# Shaping a minibinder against a DUF4287 domain-containing protein

The starting design is a helical minibinder of 76 residues. It sits with its third helix against the target, a DUF4287 domain-containing protein, while its second and fourth helices make contacts on either side.

Target sequence (possibly one domain of the protein): MTDTAQPATPATKSGVKGPASYFPSIEKKYGRPVTEWKDLIRASPLTRHMELVTWLKTEHGLGHGHANALVAHTLAEDSGR

Starting design: SKLLRRIMEEELIKELIKEGIPVDSDDPEIYAQKLIARMSPKSFKMYNELLEEIDSVDEQYEMMIEIAKAVMKANQ

This is the structural model for those sequences.
Amino acid sequence: MTDTAQPATPATKSGVKGPASYFPSIEKKYGRPVTEWKDLIRASPLTRHMELVTWLKTEHGLGHGHANALVAHTLAEDSGR
Amino acid sequence: SKLLRRIMEEELIKELIKEGIPVDSDDPEIYAQKLIARMSPKSFKMYNELLEEIDSVDEQYEMMIEIAKAVMKANQ
């Protein structure tokens, strides 16, 4: 019996993907839980990754890496990718 | 600098190829979104540093599409 179906990529030491590694600093810097940021992104009429990133930067003052992490994670959750 | 940017882009491509993120679409835009979402913390930091060198959102997007094409070619 082998449990080797998963590719090596998810097998980072912590199991954390790049976007999620930013989440503690996001919550600390902006004082708002990631779940609320995800809700904002999902409520937006914008659908493309870079449109959402630009919108978070201009309207909510997020740094680029933080906005990128939130958008990448949210879109992946919603698409199953 | 443009040379530094090219070096950073090539290094990110190499790291992403090593990560072996599966190619399950022949659309580079879709694969780019998967790469961004699934890349390691190391690669994501490199990616964000590379984007800081580019002021245009359209250019940032085009660059990531080109990175995805390169990784797809290597990993398909």
């Amino acid at each position: 019996m082998t449990d080797t179906a998963q590719p090596a990529t998810p097998a980072t030491k912590s199991g954390v993907k790049g976007p999620a590694s930013y989440f503690p600093s996001i919550e600390k810097k902006y004082g708002r839980p990631v779940t609320e940021w995800k809700d904002l992104i999902r409520a937006s009429p914008l659908t493309r990754h870079m449109e959402l990133v630009t919108w978070l930067k201009t309207e909510h003052g997020l740094g680029h890496g933080h906005a990128n992490a939130l958008v990448a994670h949210t879109l992946a959750e919603d698409s199953g990718r | 600098s443009k040379l530094l940017r090219r070096i950073m882009e090539e290094e990110l491509i190499k790291e992403l190829i090593k990560e072996g993120i599966p190619v399950d679409s022949d659309d580079p835009e879709i694969y780019a979104q998967k790469l961004i979402a699934r890349m390691s913390p190391k690669s994501f930091k490199m990616y964000n540093e590379l984007l800081e060198e580019i002021d245009s959102v359209d250019e940032q997007y085009e660059m990531m599409i080109e990175i995805a094409k390169a990784v797809m070619k290597a990993n398909q």

At the centre, binder F44 nestles among target G18, P19, Y22, N68 and A69, and binder N48 hydrogen-bonds to target Y22 and N68. On one side, binder R38, M39 and P41 meet the stretch around target K17 and G18. Elsewhere, binder L51 and V57 rest on target H64 and M50, respectively, and binder E29 forms a salt bridge with target R48.

All structures and effects on binding described here are computed, and none has been measured. Each variant is compared with its parent, the best design up to that point. Mutations always refer to the binder.

## The flanking helices and the loop before helix 3

Problem: What does I30Y, in helix 2, do to the interface?

Solution: I30Y is predicted to be neutral. Isoleucine only grazes target R81, whereas tyrosine lies against it. R81 ends the target chain and may be too mobile to offer much support. The parent stays.

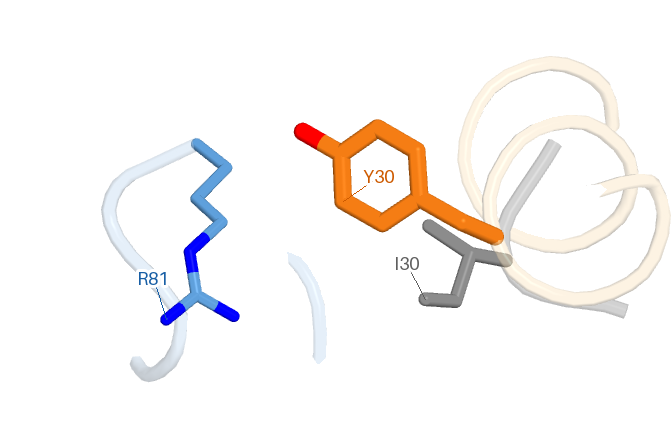
I30Y beside target R81, with the old side chain in gray, the new one in orange and the target in blue. The close-ups each come from a single predicted structure, whose polar contacts are dashed; the discussion ignores those that don't recur across predictions.

Problem: How does Y61R, which adds a positive charge to helix 4, fare?

Solution: Y61R is predicted to be tolerated, with no gain, and is not kept. Tyrosine has no consistent contact with the target here. Arginine ends up near the similarly charged target R48, but its flexibility may limit the repulsion.

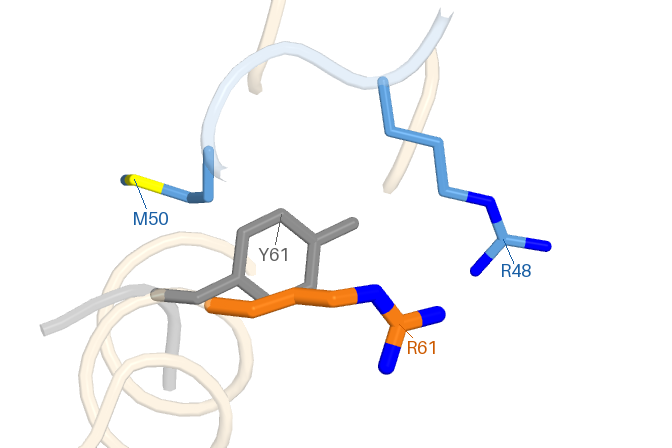
Y61R with target R48 and M50.

Problem: What follows from M39I, in the loop between helices 2 and 3?

Solution: With M39I, predicted affinity is much higher. Both residues make the same main-chain hydrogen bond to the backbone of target G18, so local contacts do not explain the gain. New packing appears farther away, where binder N48, Q60 and M64 meet target H64, M50 and H49, respectively. The stiffer, β-branched isoleucine may shape the loop so that the helices seat better. This variant becomes the parent.

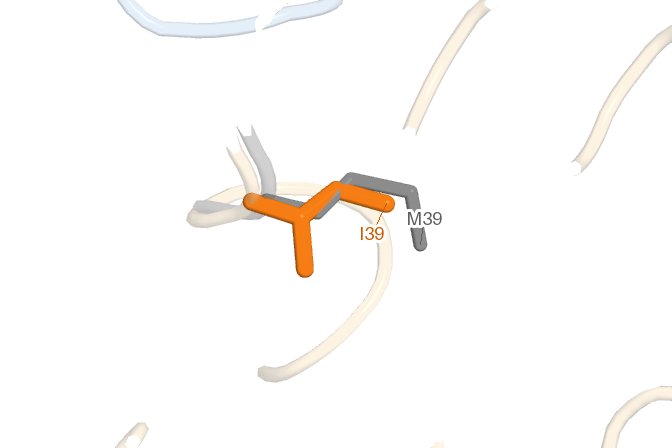
M39I, with no target residue near enough to be shown.

## Helix 3 and the central patch

Problem: F44W enlarges the aromatic side chain at the centre of the interface. What happens?

Solution: F44W is predicted to be severely damaging. Phenylalanine fits among target G18, P19, Y22, N68 and A69, but with tryptophan the binder cannot be placed reliably. The double ring is probably too bulky for this site.

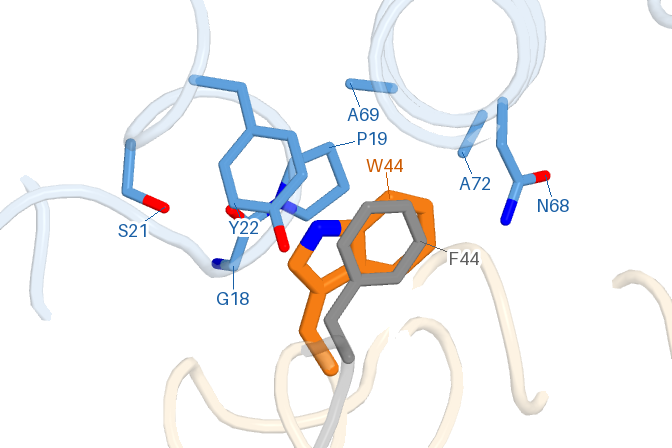
F44W among target G18, P19, Y22, N68 and A69.

Problem: One helical turn along, what is the effect of N48K?

Solution: N48K comes out far behind in the prediction. Asparagine hydrogen-bonds to target Y22 and N68 and leans on target H64, while the lysine variant has no dependable binding geometry. A short amide can both donate and accept hydrogen bonds, a role that the long, charged, donor-only lysine is unlikely to fill.

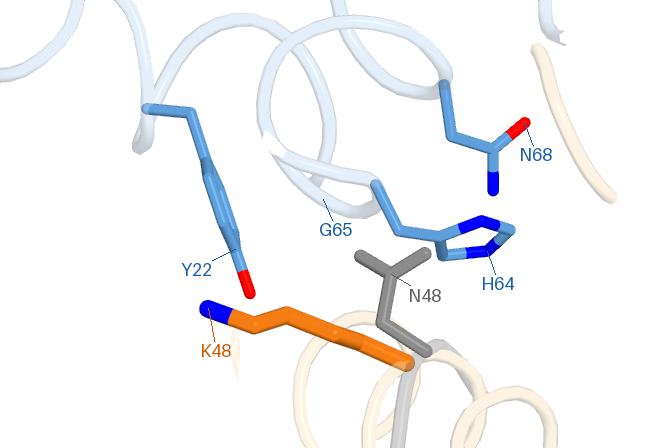
N48K overlaid on the parent's pose, with target Y22, H64, G65 and N68.

Problem: P41E puts an acidic residue early in helix 3, near target K17. How does it compare?

Solution: Predicted affinity is lower with P41E. Proline lies against target K17, G18 and S21, whereas glutamate keeps only S21 and makes no salt bridge. Binder V57 and M64 also lose their packing against target M50 and H49. The compact ring seems to suit this surface better than a flexible, charged chain.

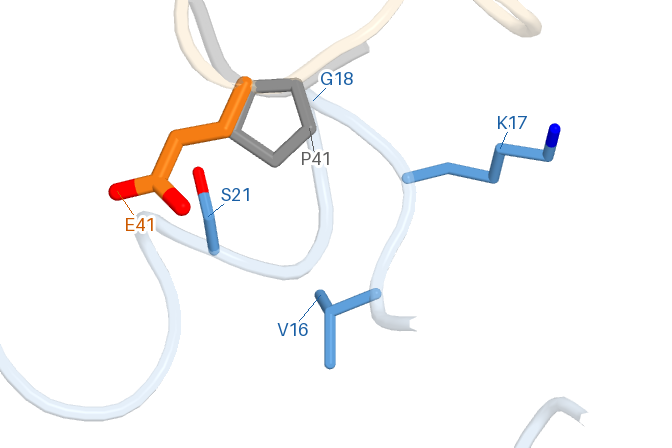
P41E with target V16, K17, G18 and S21.

Problem: What does L51K do farther along helix 3?

Solution: L51K is predicted to be strongly deleterious. In the parent, leucine only brushes target H64 and N68, yet with lysine the binder's placement becomes uncertain. Such light contacts do not account for the loss. Leucine may help hold the binder's own helices in position.

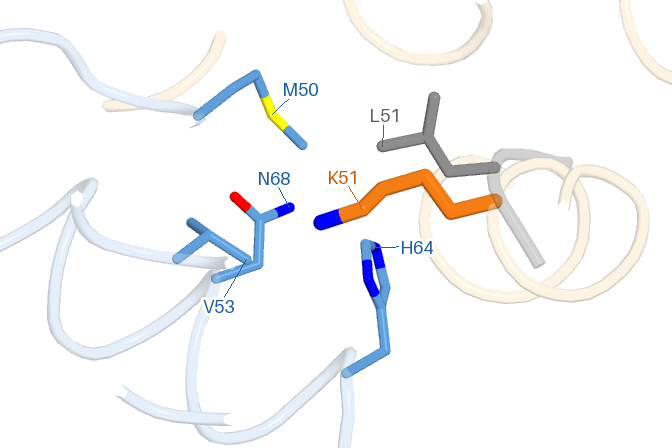
L51K superimposed on the parent's pose, near target M50, V53, H64 and N68.

Problem: F44I trades the central ring for a branched aliphatic group. What is the result?

Solution: The modelled interface deteriorates sharply with F44I. Phenylalanine spans from target G18, P19 and Y22 to target N68 and A69, while isoleucine yields no trustworthy complex. Hydrophobicity alone appears insufficient without the ring's reach and flat shape.

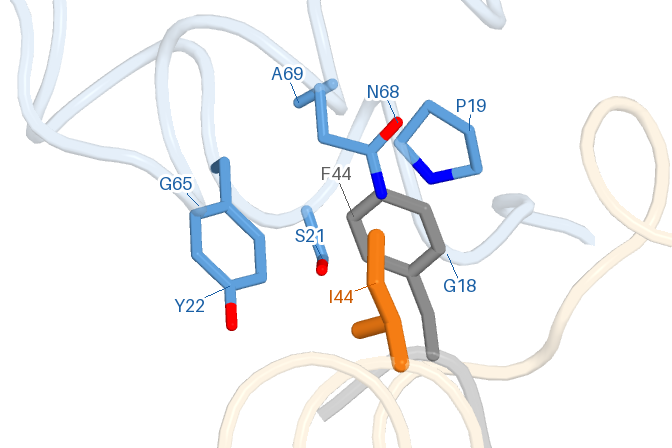
F44I placed on the parent's pose, among target G18, P19, Y22, N68 and A69.

## Helices 2 and 3 around target N68 and A72

Problem: How does A37D, late in helix 2, affect the design?

Solution: A37D gives much lower predicted affinity. Alanine sits just within reach of target K17, P19, A72 and A76, and aspartate presses against A76. A likely cost is that the carboxylate sheds water beside a largely nonpolar patch without gaining a polar partner. Aspartate is also a poorer helix former.

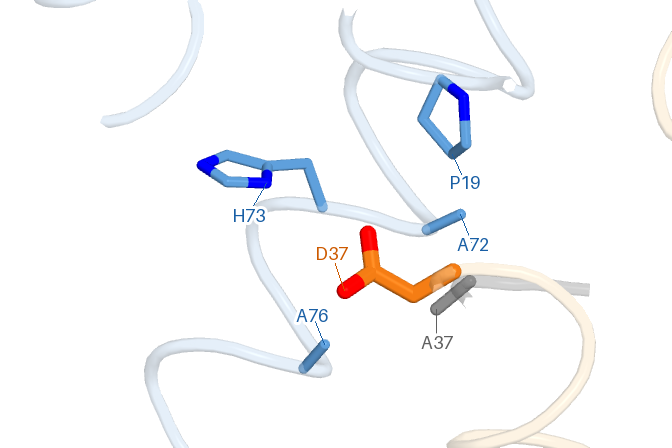
A37D with target P19, A72, H73 and A76.

Problem: What happens when L51G removes the side chain altogether?

Solution: L51G is predicted to be highly damaging. Leucine's glancing contacts with target H64 and N68 give way to a complex with no reliable arrangement. Glycine can loosen a helix, but helix-friendly lysine also fares badly, which suggests that nonpolar bulk matters here.

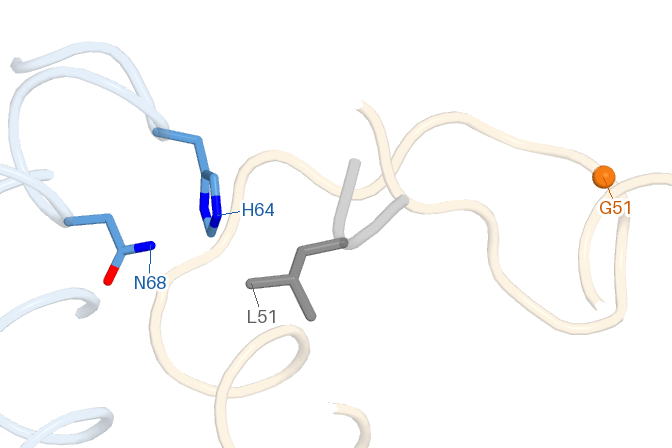
L51G overlaid on the parent's pose, beside target H64 and N68.

Problem: I36S puts a small polar residue into helix 2. How does it fare?

Solution: I36S comes out behind in the prediction. Isoleucine rests against target H49, whereas serine only skims target P19, H49 and A72. Serine is probably too short and polar to cover the same surface.

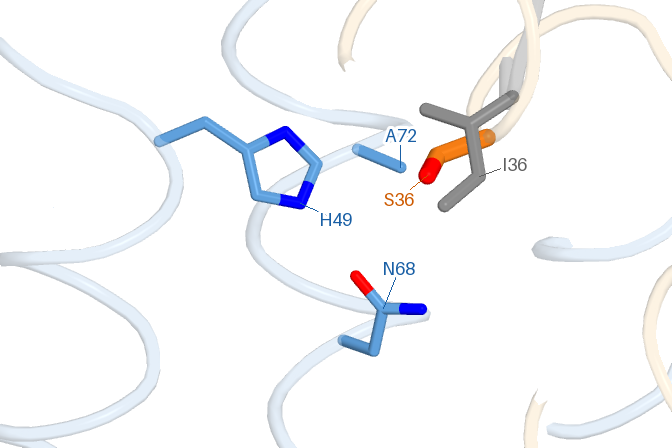
I36S with target H49, N68 and A72.

Problem: F44Y keeps the central ring and adds a hydroxyl. What does that do?

Solution: With F44Y, predicted affinity is far lower. Tyrosine retains packing with target G18, P19, Y22 and A69 and hydrogen-bonds to the backbone of target G65 and A69, while binder I36 gains contact with target A72. However, the ring loses target N68, and binder N48 and V57 no longer pack against target H64 and M50. Making room for the hydroxyl may shift the binder at a cost the new hydrogen bonds cannot repay.

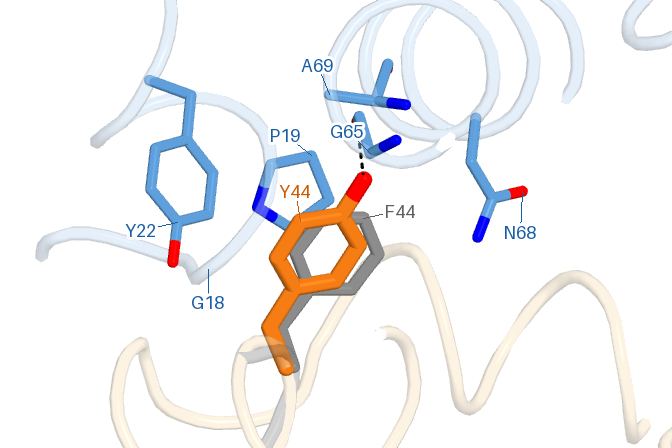
F44Y among target G18, P19, Y22, G65, N68 and A69.

## Helix 4 and the segment around target M50

Problem: The parent still carries only M39I. What does adding Y61E do?

Solution: The modelled interface improves greatly with Y61E. In this parent, tyrosine lies against target R48 and M50. Glutamate keeps the M50 contact and hydrogen-bonds to the backbone of target H49 and M50, while binder N48 gains a hydrogen bond to target H64.

Target H49 and M50 begin a helix, where free backbone NH groups typically welcome a carboxylate, so glutamate probably caps that helix. Since arginine was neutral here, albeit in the earlier parent, these specific bonds seem a better explanation than charge alone. M39I/Y61E becomes the parent.

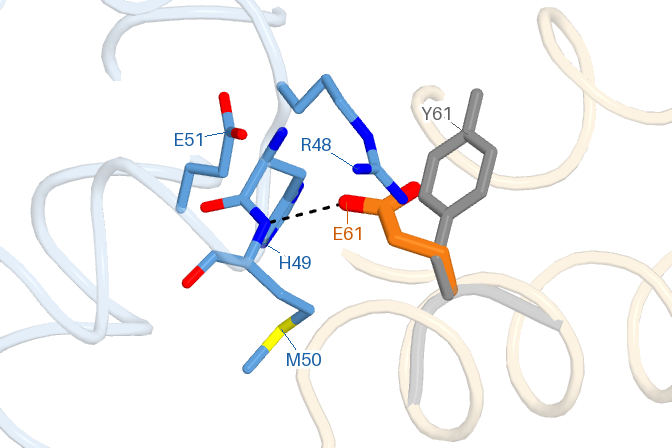
Y61E with target R48, H49, M50 and E51, the earlier binder superimposed on the variant's pose.

## Helices 2 and 3, from the rim to the centre

Problem: What is the effect of Q33P in helix 2?

Solution: Q33P is predicted to be strongly deleterious. Glutamine packs against target L75 and hydrogen-bonds to its backbone, while proline makes only faint contact with target H49, A72, L75 and A76. Binder K34 and I36 gain packing with target S79 and A72, but binder R38 approaches the like-charged target K17. Binder N48 and E61 also lose their hydrogen bonds to target H64 and H49. Proline cannot donate glutamine's hydrogen bond and probably distorts the helix too.

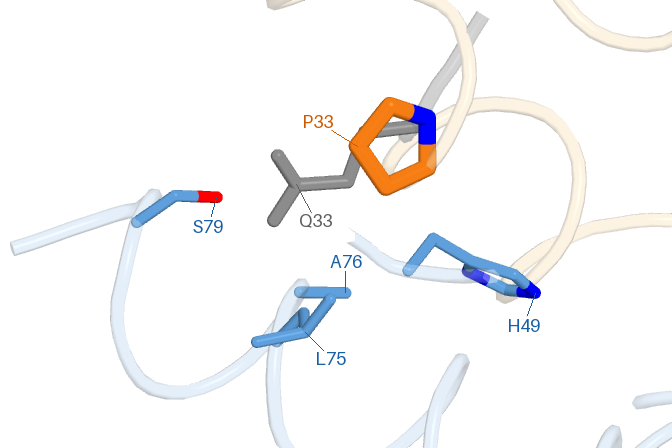
Q33P with target H49, L75, A76 and S79.

Problem: How does P41E behave in the M39I/Y61E parent?

Solution: Here P41E comes out far behind in the prediction. Proline covers target V16, K17, G18 and S21, and glutamate again retains only S21. Binder R38 gains a hydrogen bond to the backbone of target R81, but binder N48 loses its bond to target H64. The loss in both parents suggests that proline's close fit is worth more than an acid near target K17.

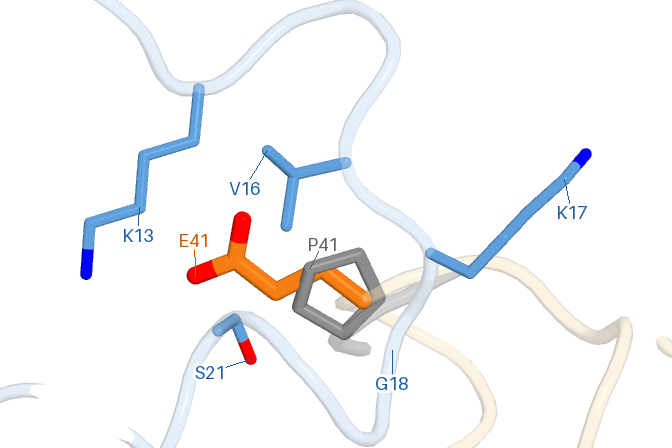
P41E with target K13, V16, K17, G18 and S21.

Problem: What results from F44L, which places leucine at the centre?

Solution: The modelled interface deteriorates greatly with F44L. Leucine keeps the contacts with target G18, P19 and Y22 but misses N68 and A69. Binder N48 gains a hydrogen bond to target Y22 and loses the one to target H64. In helix 2, binder I36 picks up target A72, binder Q33 loses its packing with target L75, and binder R38 nears target K17. Leucine apparently fills only one side of the site, letting the binder shift.

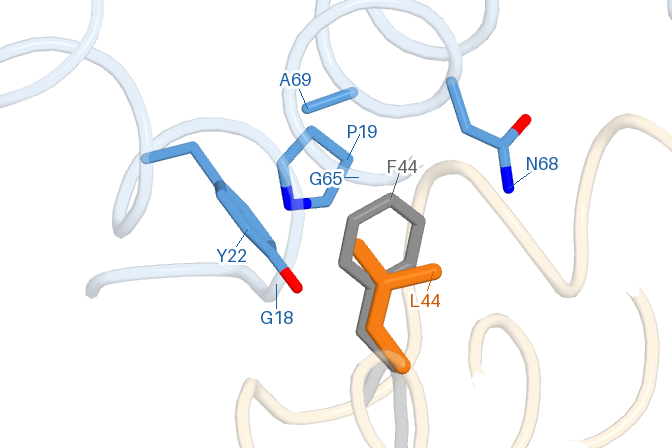
F44L among target G18, P19, Y22, G65, N68 and A69.

## The whole interface

The best design is M39I/Y61E. It comes out far ahead of the starting design in the prediction, and its interface is modelled with confidence.

Final design: SKLLRRIMEEELIKELIKEGIPVDSDDPEIYAQKLIARISPKSFKMYNELLEEIDSVDEQEEMMIEIAKAVMKANQ

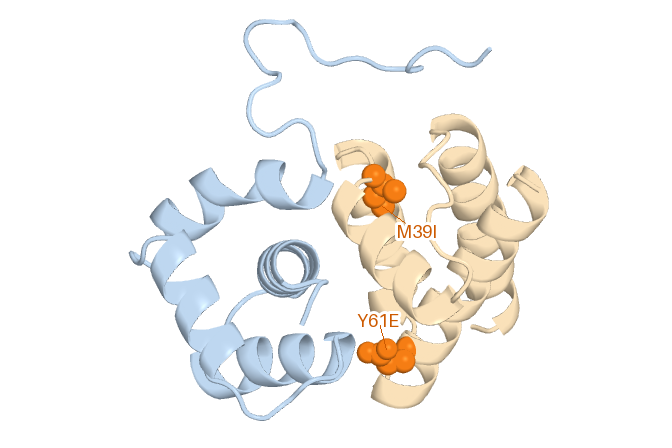
The final complex, with the target in pale blue, the binder in pale orange and the M39I and Y61E side chains as orange spheres.

At the centre, the predictions favor phenylalanine at binder position 44, bridging the target helices that carry Y22 and N68. Larger, hydroxylated and aliphatic replacements all fare much worse. Beside it, they favor asparagine at 48, whose amide bonds to target H64 and N68 in the final model, along with a compact proline at 41 and a nonpolar leucine at 51.

On the flanks, they favor isoleucine at binder position 39, where the loop pairs with the backbone of target G18, and glutamate at 61 to accept hydrogen bonds from the backbone of target H49 and M50. Binder V57, Q60 and M64 also surround target M50, and binder D58 forms a salt bridge with target R48, though these positions are untested. Helix 2 does best with a hydrogen-bonding glutamine at 33, a bulky nonpolar isoleucine at 36 and a small alanine at 37.

The predictions argue against acids at binder positions 37 and 41, lysine at 48 and 51, stripping bulk from 36 and 51, and proline at 33. They favor new polar contacts where the central packing stays intact.